Student: The target is a bacterial mobilisation domain-containing protein from Corynebacterium.

Target sequence: MQLEGPVKKRLTLRLDSEQWNVVSEVAKRVNLTPAEVMRGAIHTLSDRLPRGWSERINDPPESFQNDVRRLWKEINQIGVNINQLTRLAHRSNDAELKEIMSQTEAALRGLRREVTAVVNHHC

Starting binder: SVLFRILSLMPKVQNIQIRMVEEGAPKSDLREVKDALVTLVKTYTQPGTDAERNAKLDGVEAVVKKFEQ

The predicted pose of the binder on its target:
Amino acid sequence: MQLEGPVKKRLTLRLDSEQWNVVSEVAKRVNLTPAEVMRGAIHTLSDRLPRGWSERINDPPESFQNDVRRLWKEINQIGVNINQLTRLAHRSNDAELKEIMSQTEAALRGLRREVTAVVNHHC
Amino acid sequence: SVLFRILSLMPKVQNIQIRMVEEGAPKSDLREVKDALVTLVKTYTQPGTDAERNAKLDGVEAVVKKFEQ
């Protein structure tokens, strides 16, 4: 459920234990609260860096900051394209393309974790 | 690095696939682009030396250059 408004909206979520473990482990690695991690994950729907990462990136060299921004932009574009290709594959009854997109989505989750680990290592 | 190459090539191959499906490209061209997508995913997920992985990505890059417009 999404709410619109001028400043801030509240969303309450229940997480299962696997979901909580993922959020908590990421939060530990990036030295953020679980809430900040969740807000950062939402930015995977855009080409902008998650909140809080900009402050951590600003301490490293400029080339590192640019690399992280580029990686995140590419990851987001891949996600958008997965959604479009999945719809096209469904419409055309292309089971092979659907499977390729499913595998790409799984790899994308791994890539997001890998980029997060790189940020943690340098910050 | 291999990761940067994969992330740079993936959106390009995906965009080519989208365009080709919408335009009704020949099945042989669609097969070639699908194989490039599979190669990208496998290069990320499967073990291999950097030399082996870069060789696979060179092949994907050739597909991109062939069909990019």

Tutor: All the structures and binding effects we discuss are computed, with none measured.

Student: What happens with L7F, I18F and L37Y together?

Tutor: The mutant scores below the starting design, which remains the template. The binder sits differently: Phe7 trades the target's Leu111 for Glu74, Phe18 loses Ile18's contact with target Asn81, and Tyr37 moves from target Ile100 to Thr104 and Leu108. The larger rings may force that shift, but none can be blamed individually.

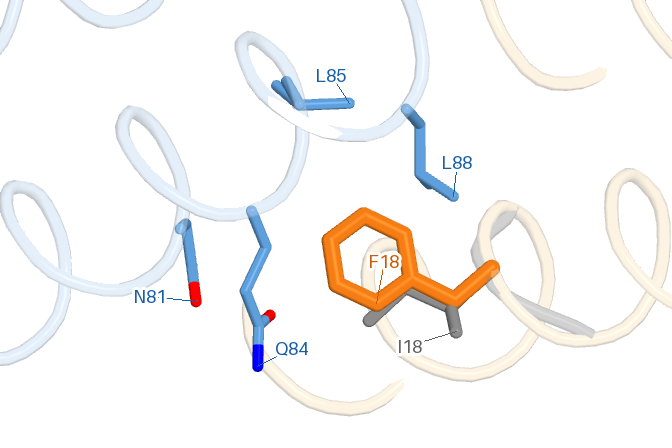
I18F near target Asn81, Gln84, Leu85 and Leu88, with the old binder laid onto the new pose, the old side chain gray, the new orange and target residues blue. Dashes in these pictures mark polar contacts in a single prediction; the text counts only contacts that most of the models share.

Student: And R31Q, in the binder's second helix?

Tutor: Predicted affinity increases, and this mutant becomes the template. Arg31 forms a salt bridge with the target's Glu96, whereas neutral Gln31 hydrogen-bonds to it. That swap alone doesn't explain the gain, but it suggests the position needs no positive charge.

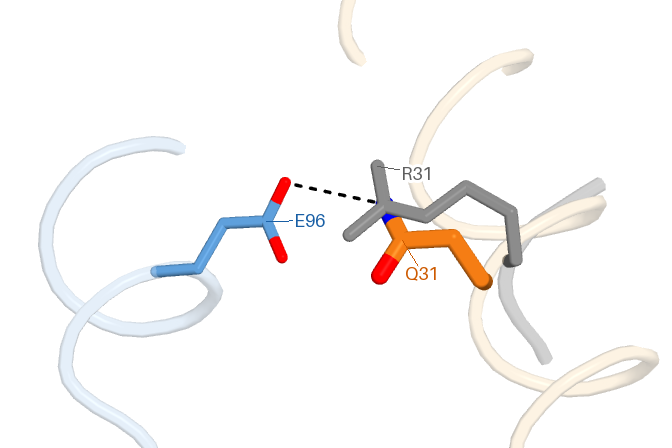
R31Q beside target Glu96.

Student: What does V41Y do in the same helix?

Tutor: It is predicted to destabilize the complex severely, so we keep Val41. The valine rests against the target's Gln103 and Thr104, while the mutant has no reliable placement. A tyrosine ring probably needs more room than this spot offers.

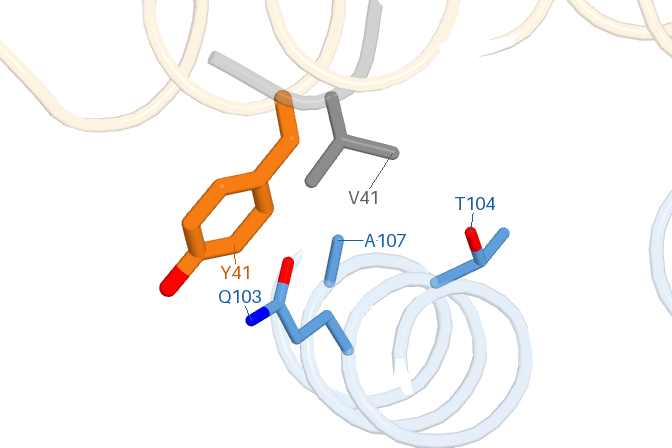
V41Y with target Gln103, Thr104 and Ala107.

Student: How about L7R, Q14K and K34E?

Tutor: This mutant scores far below the template and is dropped. Its binding arrangement is uncertain, but we know what the original residues do. Leu7 touches the target's Leu71, Glu74 and Leu111; Gln14 hydrogen-bonds to target Asn81 and the Ile78 backbone; Lys34 forms salt bridges with target Asp94 and Glu96. Charges near hydrophobic surface, or a glutamate facing acids, could each be costly.

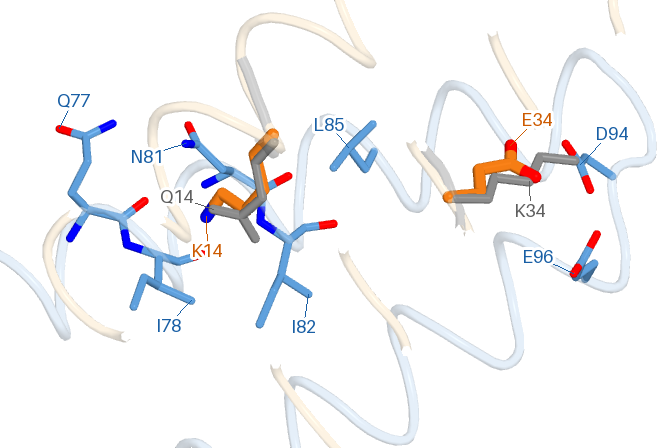
Q14K and K34E laid onto the template's pose, with target Ile78, Asn81, Asp94 and Glu96.

Student: What about Q17N, in the first helix?

Tutor: The modelled interface deteriorates sharply, and the template stands. Gln17 lies against the target's Leu85, and with asparagine no dependable pose emerges. Asparagine keeps the amide but is a carbon shorter and less suited to helices, so lost reach or a less stable helix may be responsible.

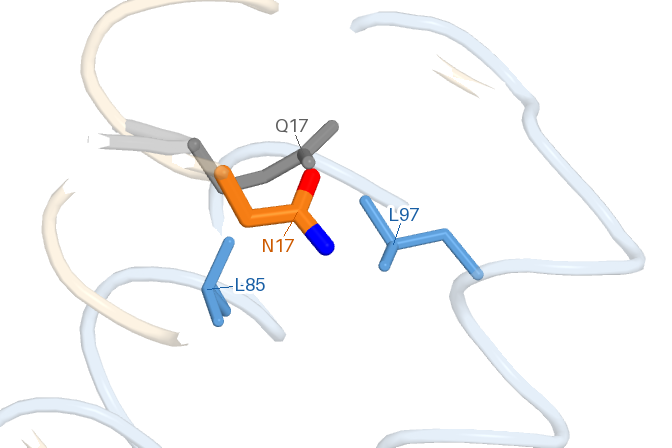
Q17N near target Leu85 and Leu97.

Student: And F4Y, near the start of that helix?

Tutor: Predicted affinity is essentially unchanged, so Phe4 stays. It contacts the target's Asp67, Arg70 and Leu71, while Tyr4 keeps only Arg70. Elsewhere, binder Leu7 gains target Ile75 and binder Gln17 gains target Leu97, but binder Tyr44 loses its hydrogen bond to target Glu114. These shifts may cancel out.

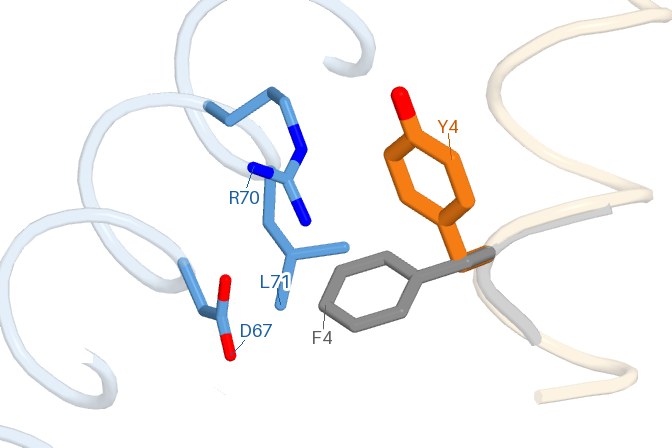
F4Y with target Asp67, Arg70 and Leu71.

Student: What if position 31 changes again, with Q31S?

Tutor: Predicted affinity decreases, and we retain Gln31. Its hydrogen bond to the target's Glu96 disappears, and Ser31 finds no lasting partner. Serine can form hydrogen bonds too, but is probably too short to span this gap.

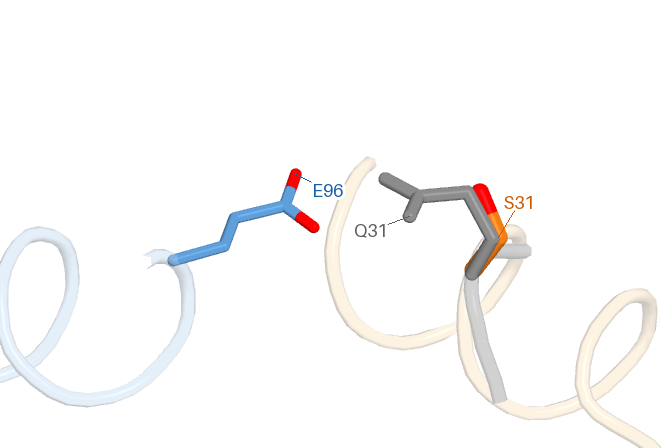
Q31S beside target Glu96.

Student: How does I18K fare?

Tutor: It scores far below the template and is set aside. In the first helix, Ile18 nestles against the target's Gln84, Leu85 and Leu88. The lysine mutant cannot be positioned with confidence, plausibly because a charged group is a poor partner for those leucines.

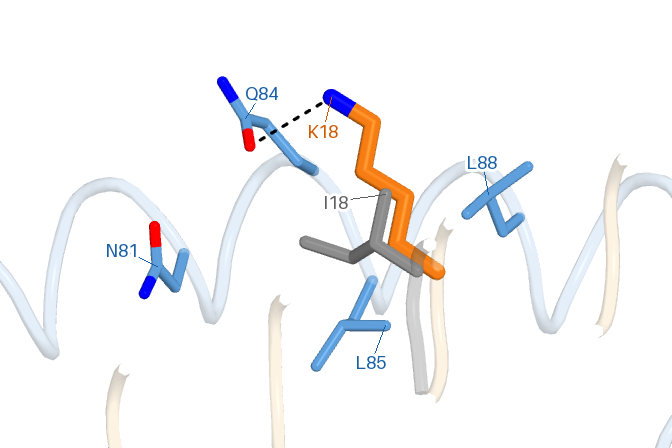
I18K with target Asn81, Gln84, Leu85 and Leu88.

Student: What about M10W, P11T and E22Y, all in the first helix?

Tutor: The modelled interface deteriorates, so none is kept. Trp10 meets the target's Ile78 and Thr104, as Met10 does. Thr11 exchanges proline's contacts with target Gln77 and Ile78 for a hydrogen bond to Glu74. Tyr22 leans on target Leu88, whereas Glu22 only grazes Gln84. Less nonpolar cover for Ile78 might matter, but the edits aren't separated.

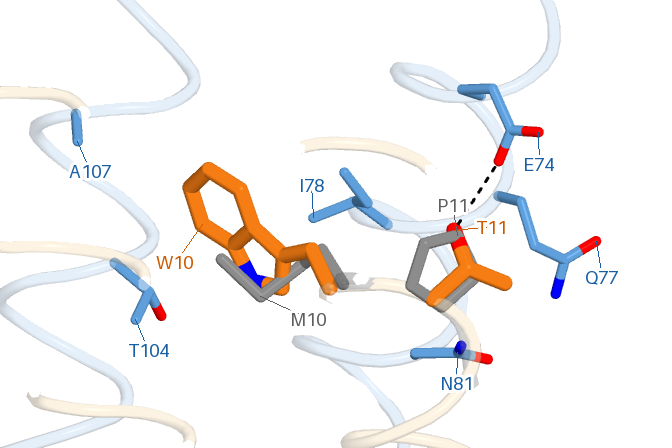
P11T and M10W near target Glu74, Gln77, Ile78 and Thr104, with the old binder laid onto the new pose.

Student: And T45I, in the second helix?

Tutor: Predicted affinity decreases steeply, and Thr45 stays. The threonine only brushes the target's Ala107, yet the isoleucine mutant has no trustworthy pose. So faint a contact doesn't explain so large a loss.

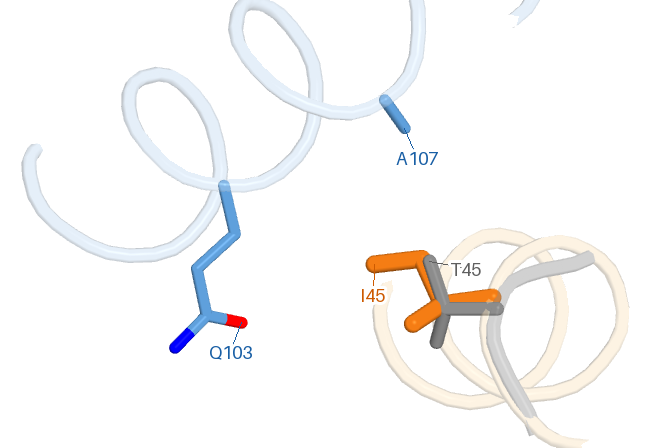
T45I laid onto the template's pose, near target Gln103 and Ala107.

Student: What comes of L3N, Q14R and K34Y?

Tutor: Together they are predicted to destabilize the complex greatly, and are discarded. Leu3 has only a glancing contact with the target's Leu111, but the other edits replace Gln14, which hydrogen-bonds to target Asn81, and Lys34, which pairs with target Asp94 and Glu96. Those losses are likely suspects, though the mutant's pose is too uncertain to tell.

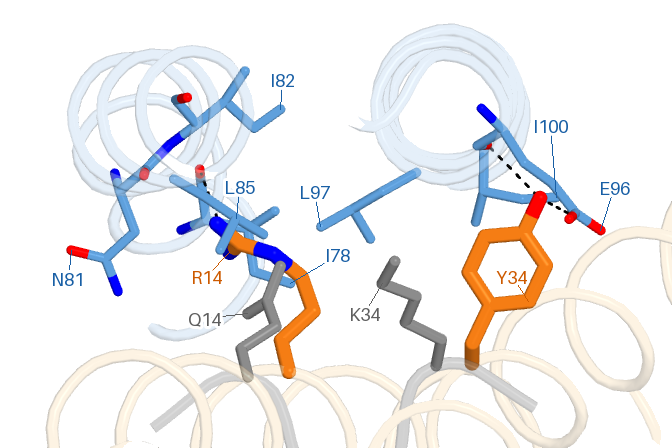
Q14R and K34Y with target Ile78, Asn81, Glu96 and Ile100.

Student: And F4H, Q17W and Q31K?

Tutor: The mutant scores far below the template, which carries on unchanged. The edits alter the binder's contacts with the target's Asp67, Arg70 and Leu71 at position 4, Leu85 at 17 and Glu96 at 31. No convincing pose results. Tryptophan may crowd position 17, but any of the edits could contribute.

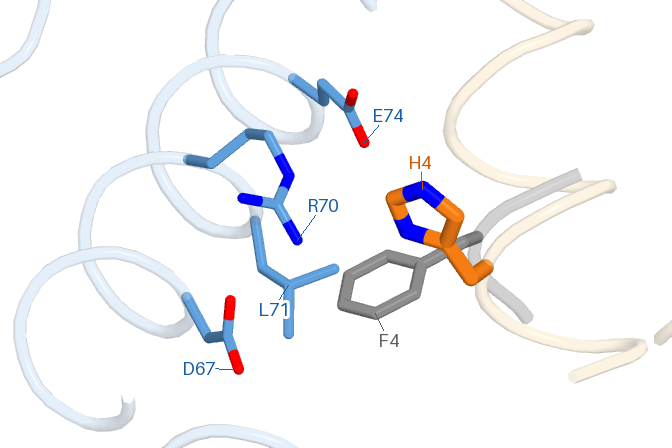
F4H with target Asp67, Arg70, Leu71 and Glu74.

Student: What does Q14M do on its own?

Tutor: The modelled interface deteriorates badly, so Gln14 stays. Met14 fits against the target's Ile78, Asn81, Ile82, Leu85 and Met101, but cannot make glutamine's hydrogen bonds to Asn81 and the Ile78 backbone. Binder Met10 also loses target Thr104, and binder Val41 loses target Gln103. I infer that polar anchoring matters more here than extra hydrophobic contact.

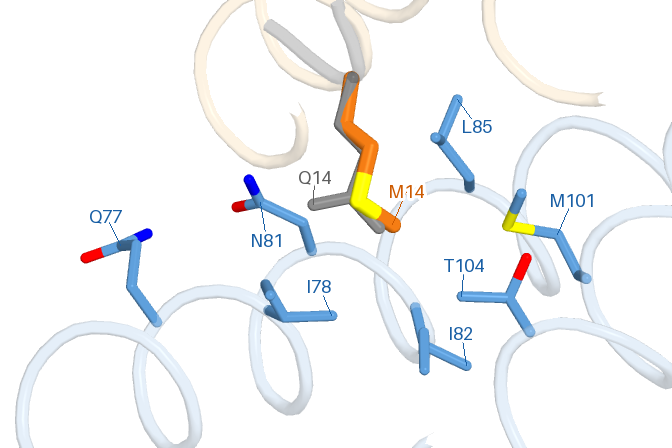
Q14M among target Ile78, Asn81, Ile82, Leu85 and Met101.

Student: How about L37H, in the second helix?

Tutor: It is predicted to stabilize the complex, giving us a new template. Leu37 touches the target's Ile100; His37 keeps that contact, reaches Met101 and hydrogen-bonds to Thr104. A compact ring with polar nitrogens seems to suit this mixed surface. The gain comes even though binder Gln14 loses its hydrogen bond to the target's Ile78 backbone.

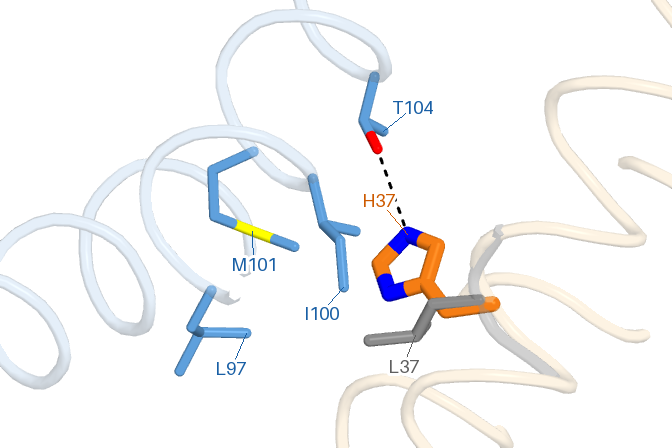
L37H with target Leu97, Ile100, Met101 and Thr104.

Student: What about L3N, N15Y and I18F?

Tutor: Predicted affinity decreases greatly, and we carry none forward. Asn3 replaces a faint contact with the target's Leu111 by a hydrogen bond to Glu114. However, Tyr15 gives up Asn15's hydrogen bond to target Asn81 and gains no stable contact. Phe18 keeps target Leu85 and Leu88 but loses Asn81 and Gln84, and binder Gln17 parts from Leu85. The added rings may jointly disturb the first helix's fit.

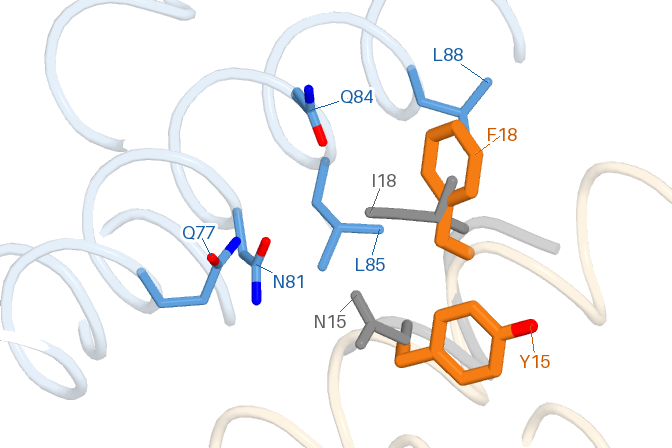
I18F and N15Y near target Asn81, Gln84, Leu85 and Leu88.

Student: And P11L, Q17L and V33A?

Tutor: The modelled interface improves, and this mutant takes over as the template. Leu11 keeps proline's contacts with the target's Gln77 and Ile78 and adds Glu74. Leu17 retains target Leu85 and adds Leu97. Neither Val33 nor Ala33 consistently meets the target. Broader nonpolar contact and removing a proline from a helix could both help, though no edit can take sole credit.

The neighbours adjust too. Binder Leu3 gains target Leu71, and binder Leu7 trades target Leu111 for Ile78. Binder Asn15 loses its hydrogen bond to target Asn81, while binder His37 now rests against target Thr104 without hydrogen-bonding to it.

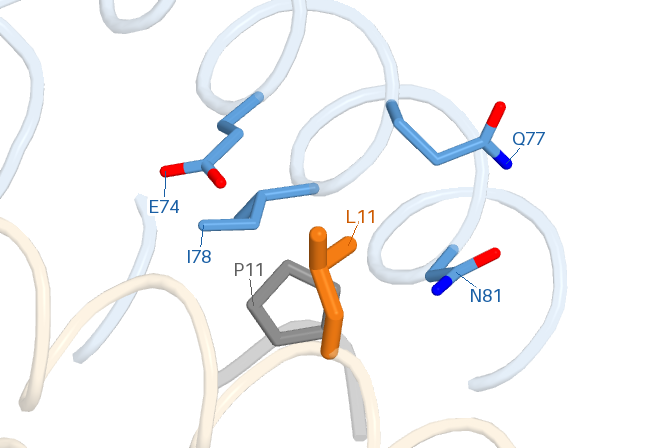
P11L with target Glu74, Gln77, Ile78 and Asn81.

Student: What does T49S do?

Tutor: It scores level with the template, so Thr49 remains. This is a binder loop position where neither side chain has a persistent target contact, which probably makes the missing methyl group unimportant.

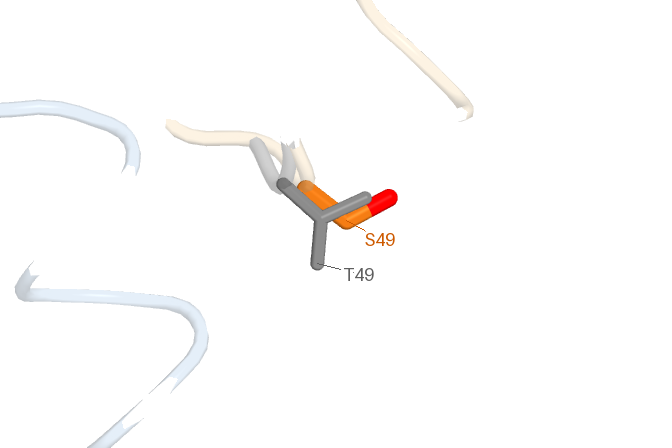
T49S, with the old binder laid onto the new pose and no target residue close enough to draw.

Student: And F4L?

Tutor: Predicted affinity holds about steady, and we keep Phe4. Leu4 retains the target's Leu71 but gives up Asp67 and Arg70, while binder Met10 picks up target Leu108. Since tyrosine is also tolerated, position 4 appears not to depend on one exact set of contacts.

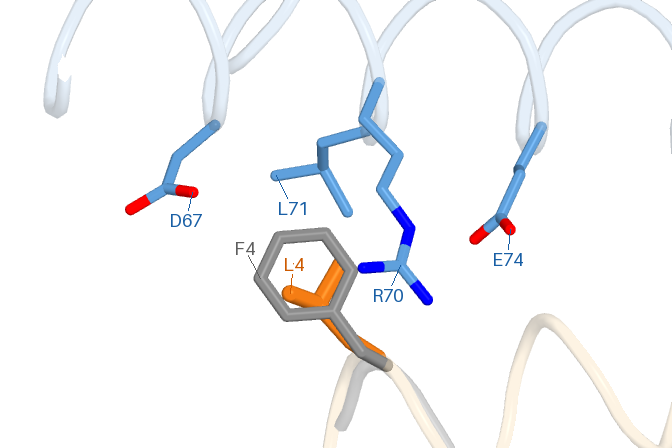
F4L with target Asp67, Arg70, Leu71 and Glu74.

Student: Which design is best overall, and what does this target want?

Tutor: The best carries P11L, Q17L, R31Q, V33A and L37H. It scores far above the starting design, with a confidently predicted interface.

Final binder: SVLFRILSLMLKVQNILIRMVEEGAPKSDLQEAKDAHVTLVKTYTQPGTDAERNAKLDGVEAVVKKFEQ

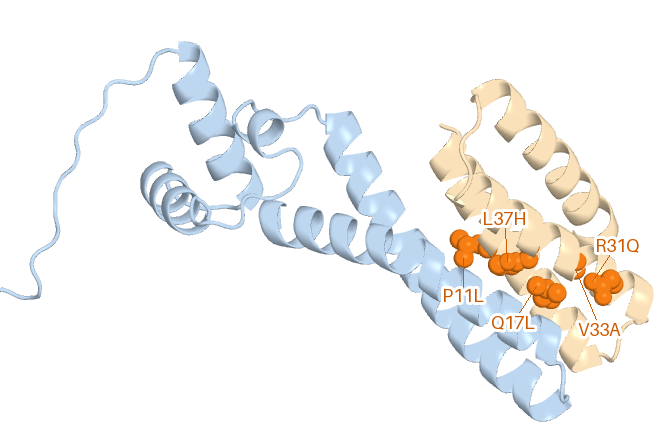
The whole final complex, with the target pale blue, the binder pale orange and side chains that differ from the start as orange spheres.

Tutor: In the binder's first helix, the predictions favor a nonpolar face: Leu7, Met10 and Leu11 around the target's Ile78, and Leu17, Ile18 and Val21 over the target's Leu85, Leu88 and Leu97. Within that face they favor a polar anchor, Gln14, hydrogen-bonded to target Asn81. Position 4, near target Leu71, accepts phenylalanine, tyrosine or leucine.

In the second helix, they favor Gln31, neutral and long enough to reach target Glu96, and His37 against target Ile100, Met101 and Thr104. Small Val41 fits beside target Thr104, and Tyr44 covers target Ala107, Leu108 and Leu111. Lys34 complements target Asp94 and Glu96, although it is never changed alone.

The predictions argue against methionine at binder position 14, asparagine at 17, lysine at 18, serine at 31, tyrosine at 41 and isoleucine at 45. Mutants that add several aromatic rings at once also fare poorly, so the modelled site seems to reward a close fit more than sheer bulk.